Designing an antibody Fv against a bacterial TNase-like domain-containing protein

The target, a TNase-like domain-containing protein: MARKETVKKIVDGDTIETSVRKRPIRIEGIDTPEKGKPGYSEAKQALGKLLKGEKVTVTPVATDQYGRTVAKVKLGNALVNNLMKKHQKK

The starting Fv: VH: QVQLVQSGAEMKKPGSSVKVSCKASGGSVYKDPTDWVRQAPGQGLEWMGGISLFLDIIKYAEKFQGRLTITADRATNTAYMELSSLRFEDTAIYYCARQDLKVFDGKPGFYWGQGTLVTVSS VL: DIVMTQSPLSLPVTPGEPASISCRSNQSLVNSDGFILLNWYLQRPGQSPQVLIYFASRRMPGVPDRFSGSGSGTDFTLKISRVEAEDVGVYYCMQFTQFPFTFGPGTKVDIK

Backbone model:
């Protein structure tokens, strides 16, 4: 179910850690460059400017077999994936 | 679409080792976990172990602990398993499987390699 | 380890007939977000396994709606409302709530 969670770490442009969960949250609807690829630092910095230290609404939609949560993430009423569109891979 | 292509069939003697590769045409071996599952002739599916580089997790089923090593190489987008001290009962088809978390509407991707037959005979 | 059982182990069917496969676990498969961490796989003769149903009840894209999954924390059912020839194969359930991941023994669906 949806929860308010405080963003503690920006792992990359589509993955965050929050105060509520042990495992990272993968933000649904975006796929940004991973570490070691062009565009990684730009995407990570953009997500950091939006979310670092903020309270976000997390709505889980899936999980991987190793315990990562895939979720819709909102800052206020805005879906974070929409705010990150220009940083999509390919 | 992600495709997983495994290395070819192997004929092995008892006591030797086999290394099976699993190369992906897409996705990321760094972000996406890879599992190894085997199937002996006429038998069911058996999970052997898996790896997530992103989460720094490597797990083995207890029966393979000490004989099984799972690794992954980001540069080639390839996962590997190596099974040592082979026995006749290790004759099986070995599959890699990957879960892809690039979901646009909450639907994970599940991909399986074509399988690699390993035959252990003297 | 979580033990998974299935019944029946062999299920001969006539095309057009419904089929029902039971899977049970000895521990709850529900995680803290409320997802049921159980997948159903079909392995057709000579092929790799494929996921049909994930999280107990969600169909993968391209899986016909004659397949449905249901269940609670320990008791799960896969139903085929009208079996077709292409549905022949072995059906497995698998839990992934904890390591090691464990499969059920399989249910062989075959045309009689």
């Amino acid at each position: 179910m949806a929860r308010k969670e405080t963003v503690k770490k920006i792992v990359d442009g589509d993955t965050i850690e929050t105060s509520v969960r042990k495992r990272p949250i993968r933000i649904e609807g975006i796929d940004t460059p991973e570490k070691g690829k062009p565009g990684y630092s730009e995407a990570k910095q953009a997500l950091g400017k939006l979310l670092k230290g903020e309270k976000v609404t997390v709505t889980p939609v899936a999980t991987d077999q190793y315990g990562r949560t895939v979720a819709k993430v909102k800052l206020g009423n805005a879906l974070v994936n929409n705010l990150m569109k220009k940083h999509q891979k390919k | 679409q992600v495709q997983l292509v495994q290395s070819g069939a192997e004929m092995k003697k008892p006591g030797s080792s086999v290394k099976v590769s699993c190369k992906a045409s897409g996705g990321s071996v760094y972000k996406d976990p890879t599992d190894w599952v085997r199937q002996a002739p006429g038998q069911g599916l058996e999970w052997m172990g898996g790896i997530s580089l992103f989460l720094d997790i490597i797990k083995y089923a207890e029966k393979f602990q000490g004989r099984l090593t799972i690794t992954a190489d980001r540069a080639t987008n390839t996962a590997y398993m190596e099974l040592s001290s082979l026995r006749f009962e290790d004759t099986a088809i070995y599959y890699c499987a990957r879960q892809d978390l690039k979901v646009f509407d909450g639907k994970p991707g599940f991909y399986w390699g074509q399988g690699t037959l390993v035959t252990v005979s003297s | 380890d979580i033990v998974m059982t299935q019944s029946p182990l062999s299920l001969p069917v006539t095309p057009g007939e419904p089929a029902s496969i039971s899977c049970r676990s000895n521990q709850s498969l529900v995680n803290s977000d409320g997802f049921i961490l159980l997948n159903w796989y079909l392995q057709r003769p000579g092929q790799s396994p494929q996921v049909l149903i994930y999280f107990a009840s969600r169909r993968m894209p391209g899986v016909p709606d004659r397949f449905s999954g249901s269940g609670s924390g320990t008791d799960f059912t896969l139903k085929i409302s009208r079996v077709e020839a292409e549905d022949v194969g072995v059906y497995y359930c698998m839990q992934f709530t904890q390591f090691p991941f464990t499969f059920g023994p399989g249910t062989k669906v075959d045309i009689k």

Binder residues carry HC (heavy chain) or LC (light chain), unprefixed residues are the target's, and numbering is sequential along each chain. The site centers on the Q65 and Y66 loop and its flanking strands, P60 to D64 and R68 to V70, beside an acidic patch of D12, D14, D31 and E34. All structures and binding outcomes here are computed, not measured. Each mutant is built on and compared with the incumbent, the best design so far.

Mutant 1. HC F54 touches V11, T15 and R68, LC F55 touches A62 and T63, and LC F101 meets Q65 and Y66. What does HC F54I with LC F55S/F101T do?

Result: Predicted binding is reduced. LC T101 hydrogen-bonds to Q65, but the other two positions lose steady contact, suggesting that aromatic coverage is missed.

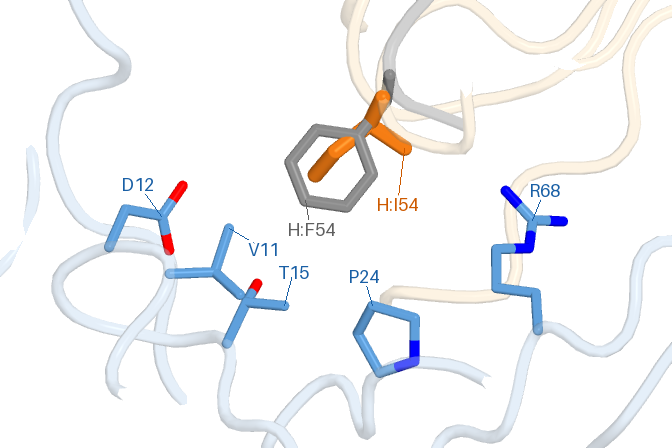
HC F54I near V11, T15 and R68, with the old side chain gray, the new orange and target residues blue. Here and below, any dashes link polar atoms that lie close in one sampled model; the text goes by what most predictions agree on, which may be fewer bonds.

Mutant 2. LC F55 lies against A62 and T63, and LC F99 against Y66. How does LC F55L/F99Y fare?

Result: Predicted binding is essentially unchanged, and the incumbent stays. Leucine keeps A62 and tyrosine keeps Y66, which apparently suffices.

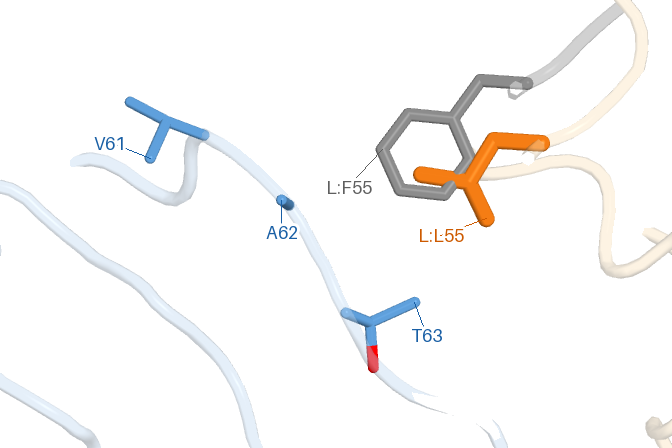
LC F55L beside V61, A62 and T63.

Mutant 3. HC K31 forms salt bridges with D12 and D14, while HC T34 and HC G50 graze Y66. What follows from HC K31E/T34L/G50V?

Result: Predicted binding is greatly reduced. The glutamate faces D12, D14, D31 and E34, probably repelling them. The valine meets Y66 and may disturb its other partners.

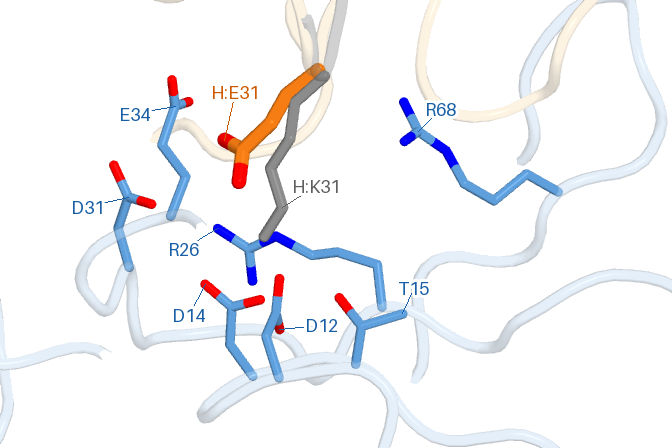
HC K31E among D12, D14, D31 and E34.

Mutant 4. HC D35 hydrogen-bonds to Y66, HC S52 rests against it, and HC L101 touches D64, R68 and V70. What about HC D35V/S52W/L101R?

Result: Predicted binding is sharply reduced. The arginine pairs with D14 and D31 but approaches positive R26 and R68. The lost Y66 hydrogen bond and tryptophan's bulk could also contribute.

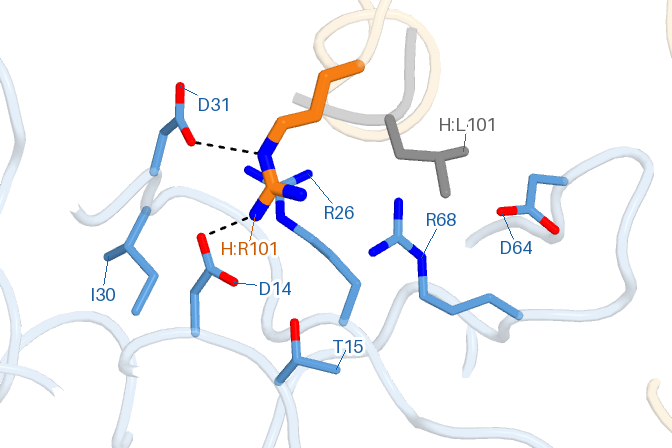
HC L101R among D14, R26, D31 and R68.

Mutant 5. HC D105 brushes E28, and LC F55 covers A62 and T63. How does HC D105N with LC F55L compare?

Result: Predicted binding is improved, making this the incumbent. The asparagine still brushes E28, and the leucine keeps only A62. Since LC F55L also appeared in neutral mutant 2, removing a negative charge near E28 is the likelier explanation.

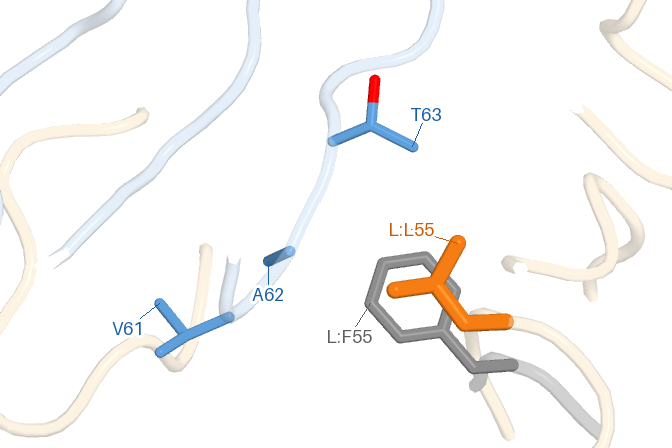
LC F55L with V61, A62 and T63.

Mutant 6. HC S52 contacts Y66, LC L37 grazes T63, and LC F96 contacts Q65. What does HC S52A with LC L37M/F96Y bring?

Result: Predicted binding is reduced. All three keep their partners, so local contacts explain little, though HC Y30 loses E34 and HC G106 loses a backbone bond to E28.

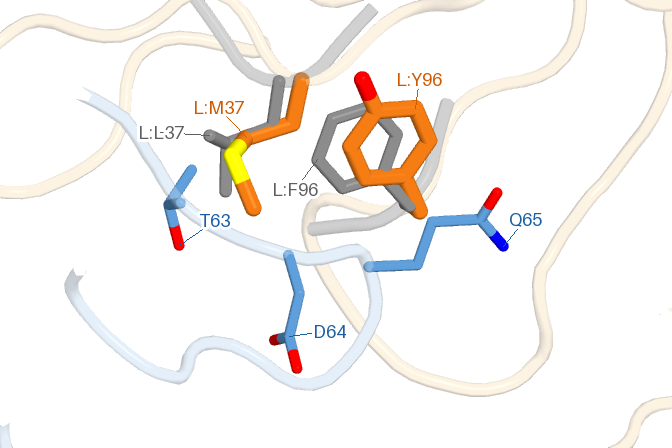
LC L37M/F96Y beside T63, D64 and Q65.

Mutant 7. HC F54 meets V11, T15 and R68, and HC L101 meets D64, R68 and V70. What happens with HC F54M/L101I?

Result: Predicted binding is about unchanged, so neither substitution is kept. Methionine retains T15, and isoleucine retains D64 and V70. These hydrophobic replacements seem tolerable together.

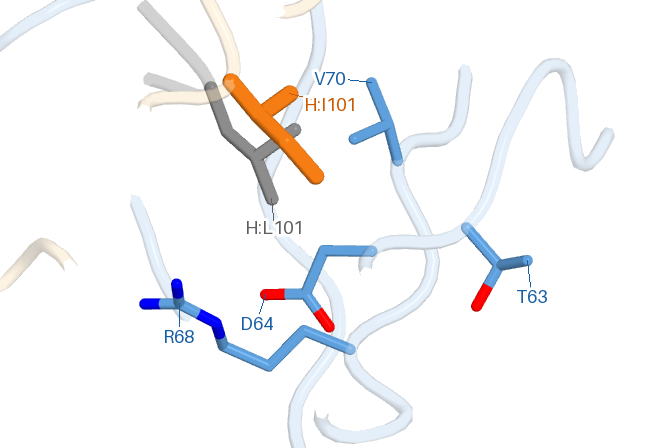
HC L101I near D64, R68 and V70.

Mutant 8. HC Y30 lies along E34 and K35, HC N105 skims E28, and LC L55 touches A62. How does HC Y30L/N105L with LC L55F fare?

Result: Predicted binding is greatly reduced, although LC F55 regains T63. HC L30 misses K35, and HC L105 offers acidic E28 no polar group; either may matter.

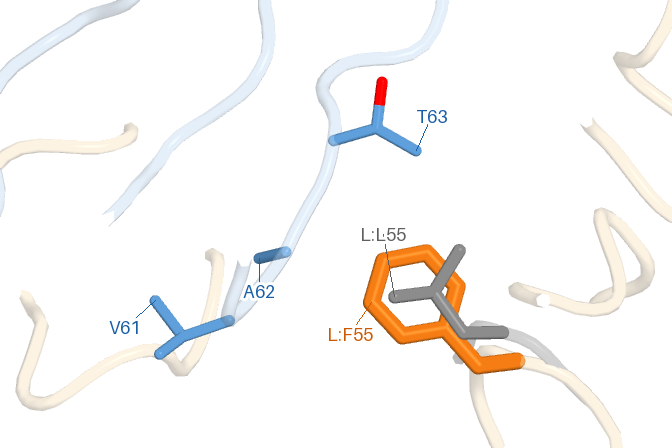
LC L55F beside V61, A62 and T63.

Mutant 9. HC S28 hydrogen-bonds to E34, HC G50 grazes Y66, and LC F35 spans P60 to T63. What comes of HC S28F/G50S with LC F35G?

Result: Predicted binding is greatly reduced. The Fv cannot be placed reliably, so its contacts are unknown. Removing the ring that covers the strand is one plausible cause.

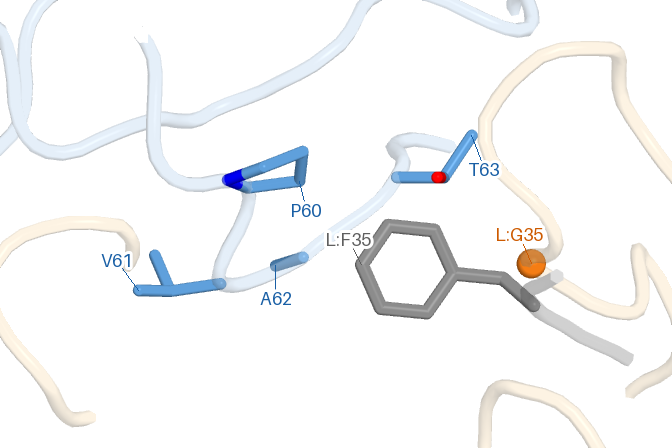
LC F35G with P60, V61, A62 and T63.

Mutant 10. HC P33 touches Y66, HC L101 touches D64, R68 and V70, and HC F110 skims Q65. What does HC P33N/L101I/F110W do?

Result: Predicted binding is improved, and all three substitutions carry forward. The asparagine keeps Y66 and hydrogen-bonds to D64 and R68, the tryptophan bonds to Q65, and the isoleucine trades V70 for R26. The added polar contacts probably help, though none is isolated.

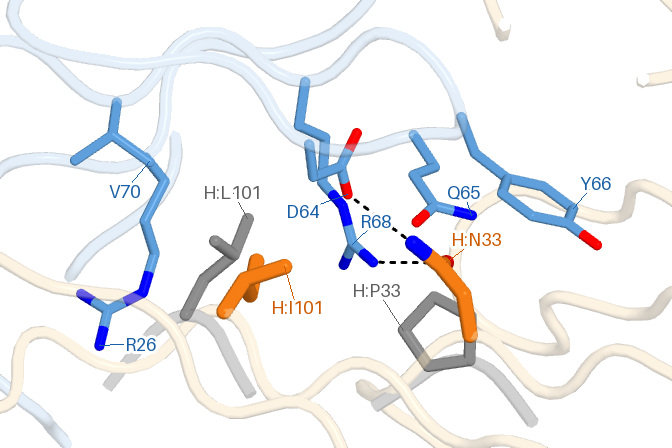
HC P33N/L101I among R26, D64, Y66 and R68.

Mutant 11. HC I51 makes a backbone hydrogen bond with Y66, HC S52 adjoins Y66, and LC L55 touches A62. What about HC I51Q/S52W with LC L55H?

Result: Predicted binding is strongly reduced. The histidine bonds to the T63 backbone, but the backbone bond to Y66 disappears. Tryptophan presses against Y66 and R68, perhaps displacing HC N33 and HC F54, which both lose R68.

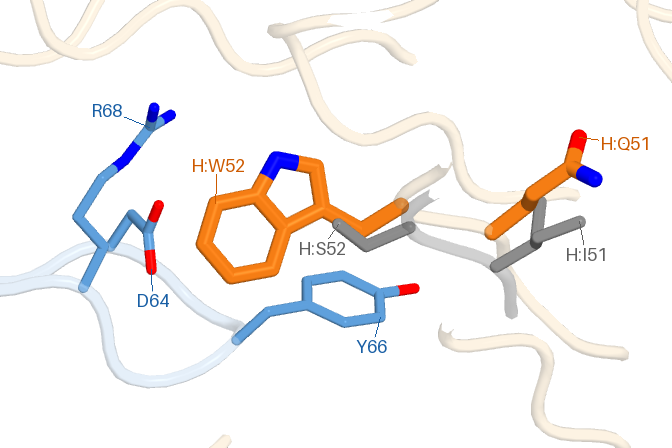
HC I51Q/S52W near D64, Y66 and R68.

Mutant 12. LC L37 just reaches T63, and LC F99 leans on Y66. How does LC L37Y/F99L compare?

Result: Predicted binding is greatly reduced. The tyrosine hydrogen-bonds to T63, but the leucine scarcely reaches Y66, and LC D33 loses its salt bridge to R21. The ring that mutant 2 preserved at LC 99 may be important.

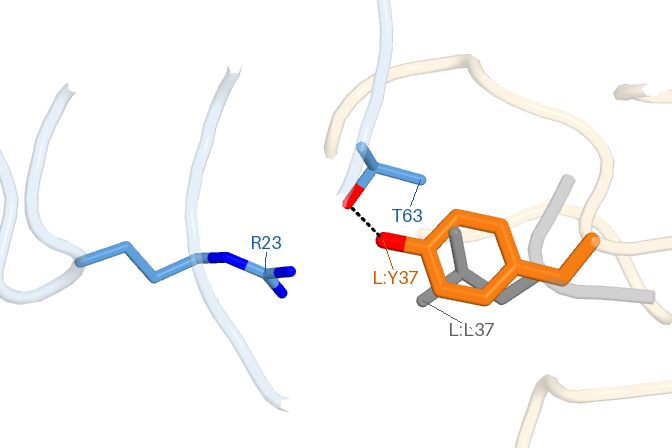
LC L37Y beside R23 and T63.

Mutant 13. HC G50 skims Y66, HC F54 meets V11, T15 and R68, and LC L55 meets A62. What follows from HC G50Y/F54W with LC L55I?

Result: Predicted binding is sharply reduced. The new side chains add contact with Y66, P24 and T63 respectively, yet HC N33 loses its bonds to D64 and R68. Extra bulk may push these polar partners apart.

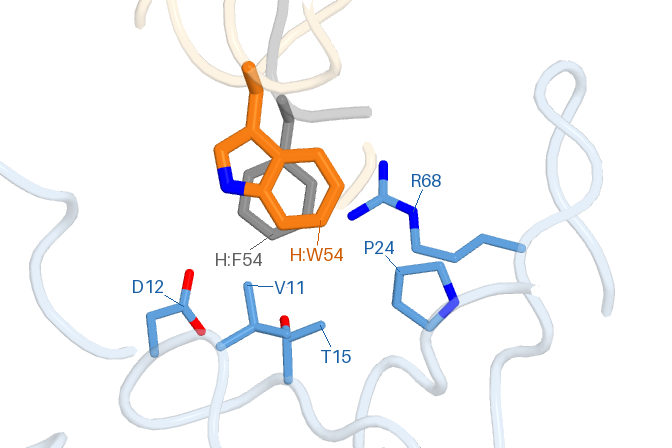
HC F54W among V11, T15, P24 and R68.

Mutant 14. HC N33 bonds to D64 and R68 and touches Y66, while HC P108 has no stable contact. What does HC N33P/P108L do?

Result: Predicted binding is reduced. The leucine only grazes T63 and V70. Proline keeps Y66 but lacks asparagine's hydrogen-bonding side chain, the likelier cost.

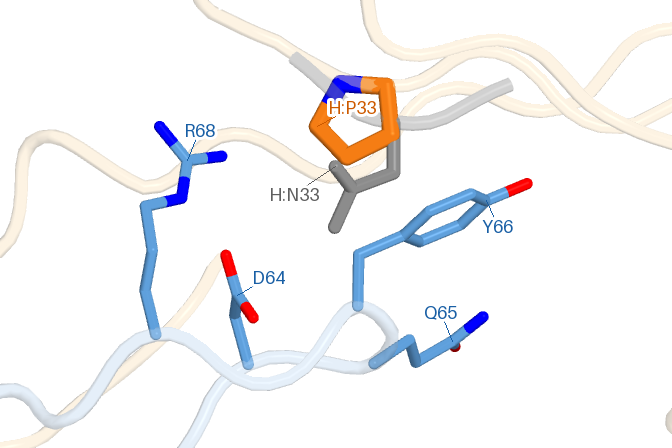
HC N33P near D64, Y66 and R68.

Mutant 15. LC F35 covers P60 to T63, and LC R58 hydrogen-bonds to the V61 backbone. What happens with LC F35V/R58N?

Result: Predicted binding is greatly reduced. The valine merely brushes T63 and the asparagine makes no lasting contact, which probably loosens the light chain's hold on this strand.

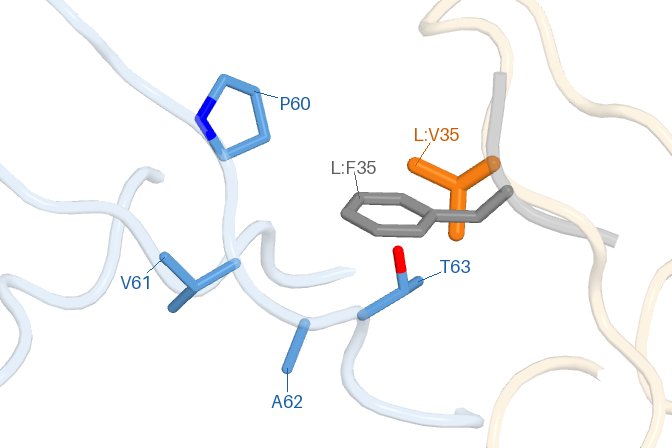
LC F35V beside P60, V61, A62 and T63.

Mutant 16. HC D35 hydrogen-bonds to Q65 and Y66, HC I57 touches Y66, and LC F96 touches Q65. How does HC D35Q/I57L with LC F96Y fare?

Result: Predicted binding is reduced. Leucine and tyrosine keep their partners, while glutamine loses the hydrogen bonds. That is a plausible cause, although LC F96Y, shared with mutant 6, may contribute.

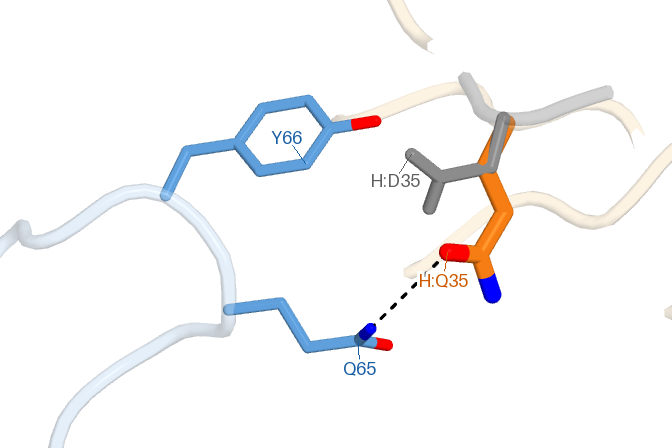
HC D35Q beside Q65 and Y66.

Mutant 17. HC G50 grazes Y66, and HC V103 rests on E28 and V70. What comes of HC G50N/V103N?

Result: Predicted binding is strongly reduced. HC N50 bonds to Y66 while HC D35 loses it, and HC N103 has no steady partner. Both crowding at Y66 and lost hydrophobic contact could be responsible.

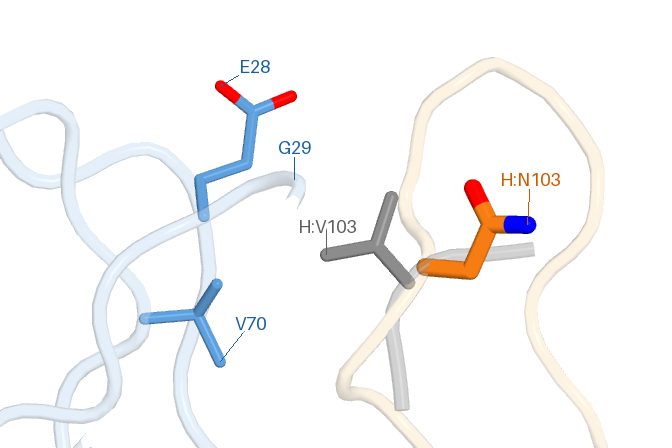
HC V103N near E28, G29 and V70.

Mutant 18. HC D100 and HC P108 lack stable target contacts, and HC W110 hydrogen-bonds to Q65. What does HC D100Q/P108L/W110F do?

Result: Predicted binding is improved, giving a new incumbent. The glutamine makes no steady contact, the leucine skims T63 and D64, and the Q65 bond is lost. These contacts do not explain the gain, but HC V103 now lies against G29, I30 and D31, suggesting that the loop settles differently.

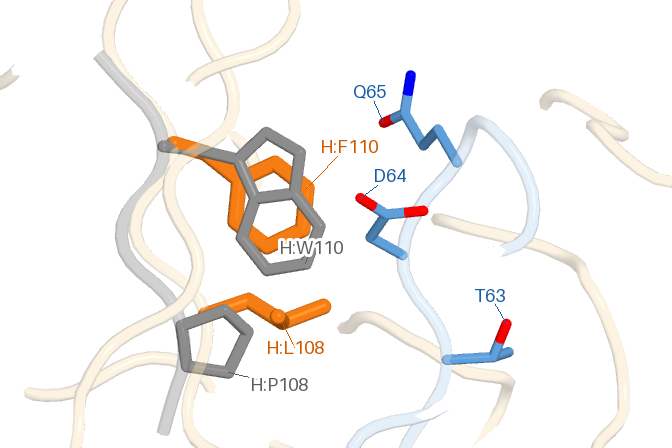
HC P108L/W110F near T63, D64 and Q65.

Mutant 18 is the best design overall, with predicted binding greatly improved over the start. It carries HC P33N/D100Q/L101I/D105N/P108L and LC F55L.

Its sequence: VH: QVQLVQSGAEMKKPGSSVKVSCKASGGSVYKDNTDWVRQAPGQGLEWMGGISLFLDIIKYAEKFQGRLTITADRATNTAYMELSSLRFEDTAIYYCARQQIKVFNGKLGFYWGQGTLVTVSS VL: DIVMTQSPLSLPVTPGEPASISCRSNQSLVNSDGFILLNWYLQRPGQSPQVLIYLASRRMPGVPDRFSGSGSGTDFTLKISRVEAEDVGVYYCMQFTQFPFTFGPGTKVDIK

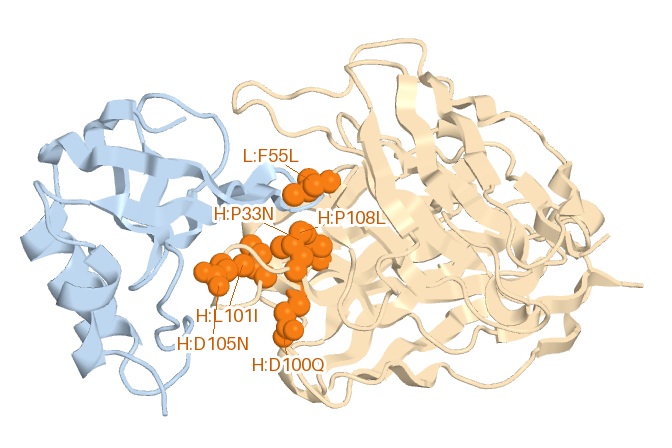
The final complex, with the target pale blue, the binder pale orange and side chains that differ from the start as orange spheres.

Because the substitutions come in groups, preferences at single positions are inferences. The predictions favor a close enclosure of Q65 and Y66, with aromatic rings at LC 96, LC 99 and LC 101 and short polar side chains opposite: HC D35 bonding to the loop, and HC N33 to neighboring D64 and R68. They favor keeping HC G50 and HC S52 small, since every mutant that enlarges either has greatly reduced predicted binding.

Around this center, the predictions favor positive HC K31 at D12 and D14, aromatic HC Y30 along E34 and K35, and LC F35 with LC R58 on the P60 to T63 strand. Hydrophobic residues suit HC 54, HC 101, HC 103 and LC 55, and a neutral amide suits HC 105 near E28. They disfavor negative charge facing the acidic patch, shrinking LC F35, and bulk that gains contact at the expense of the hydrogen bonds around Y66.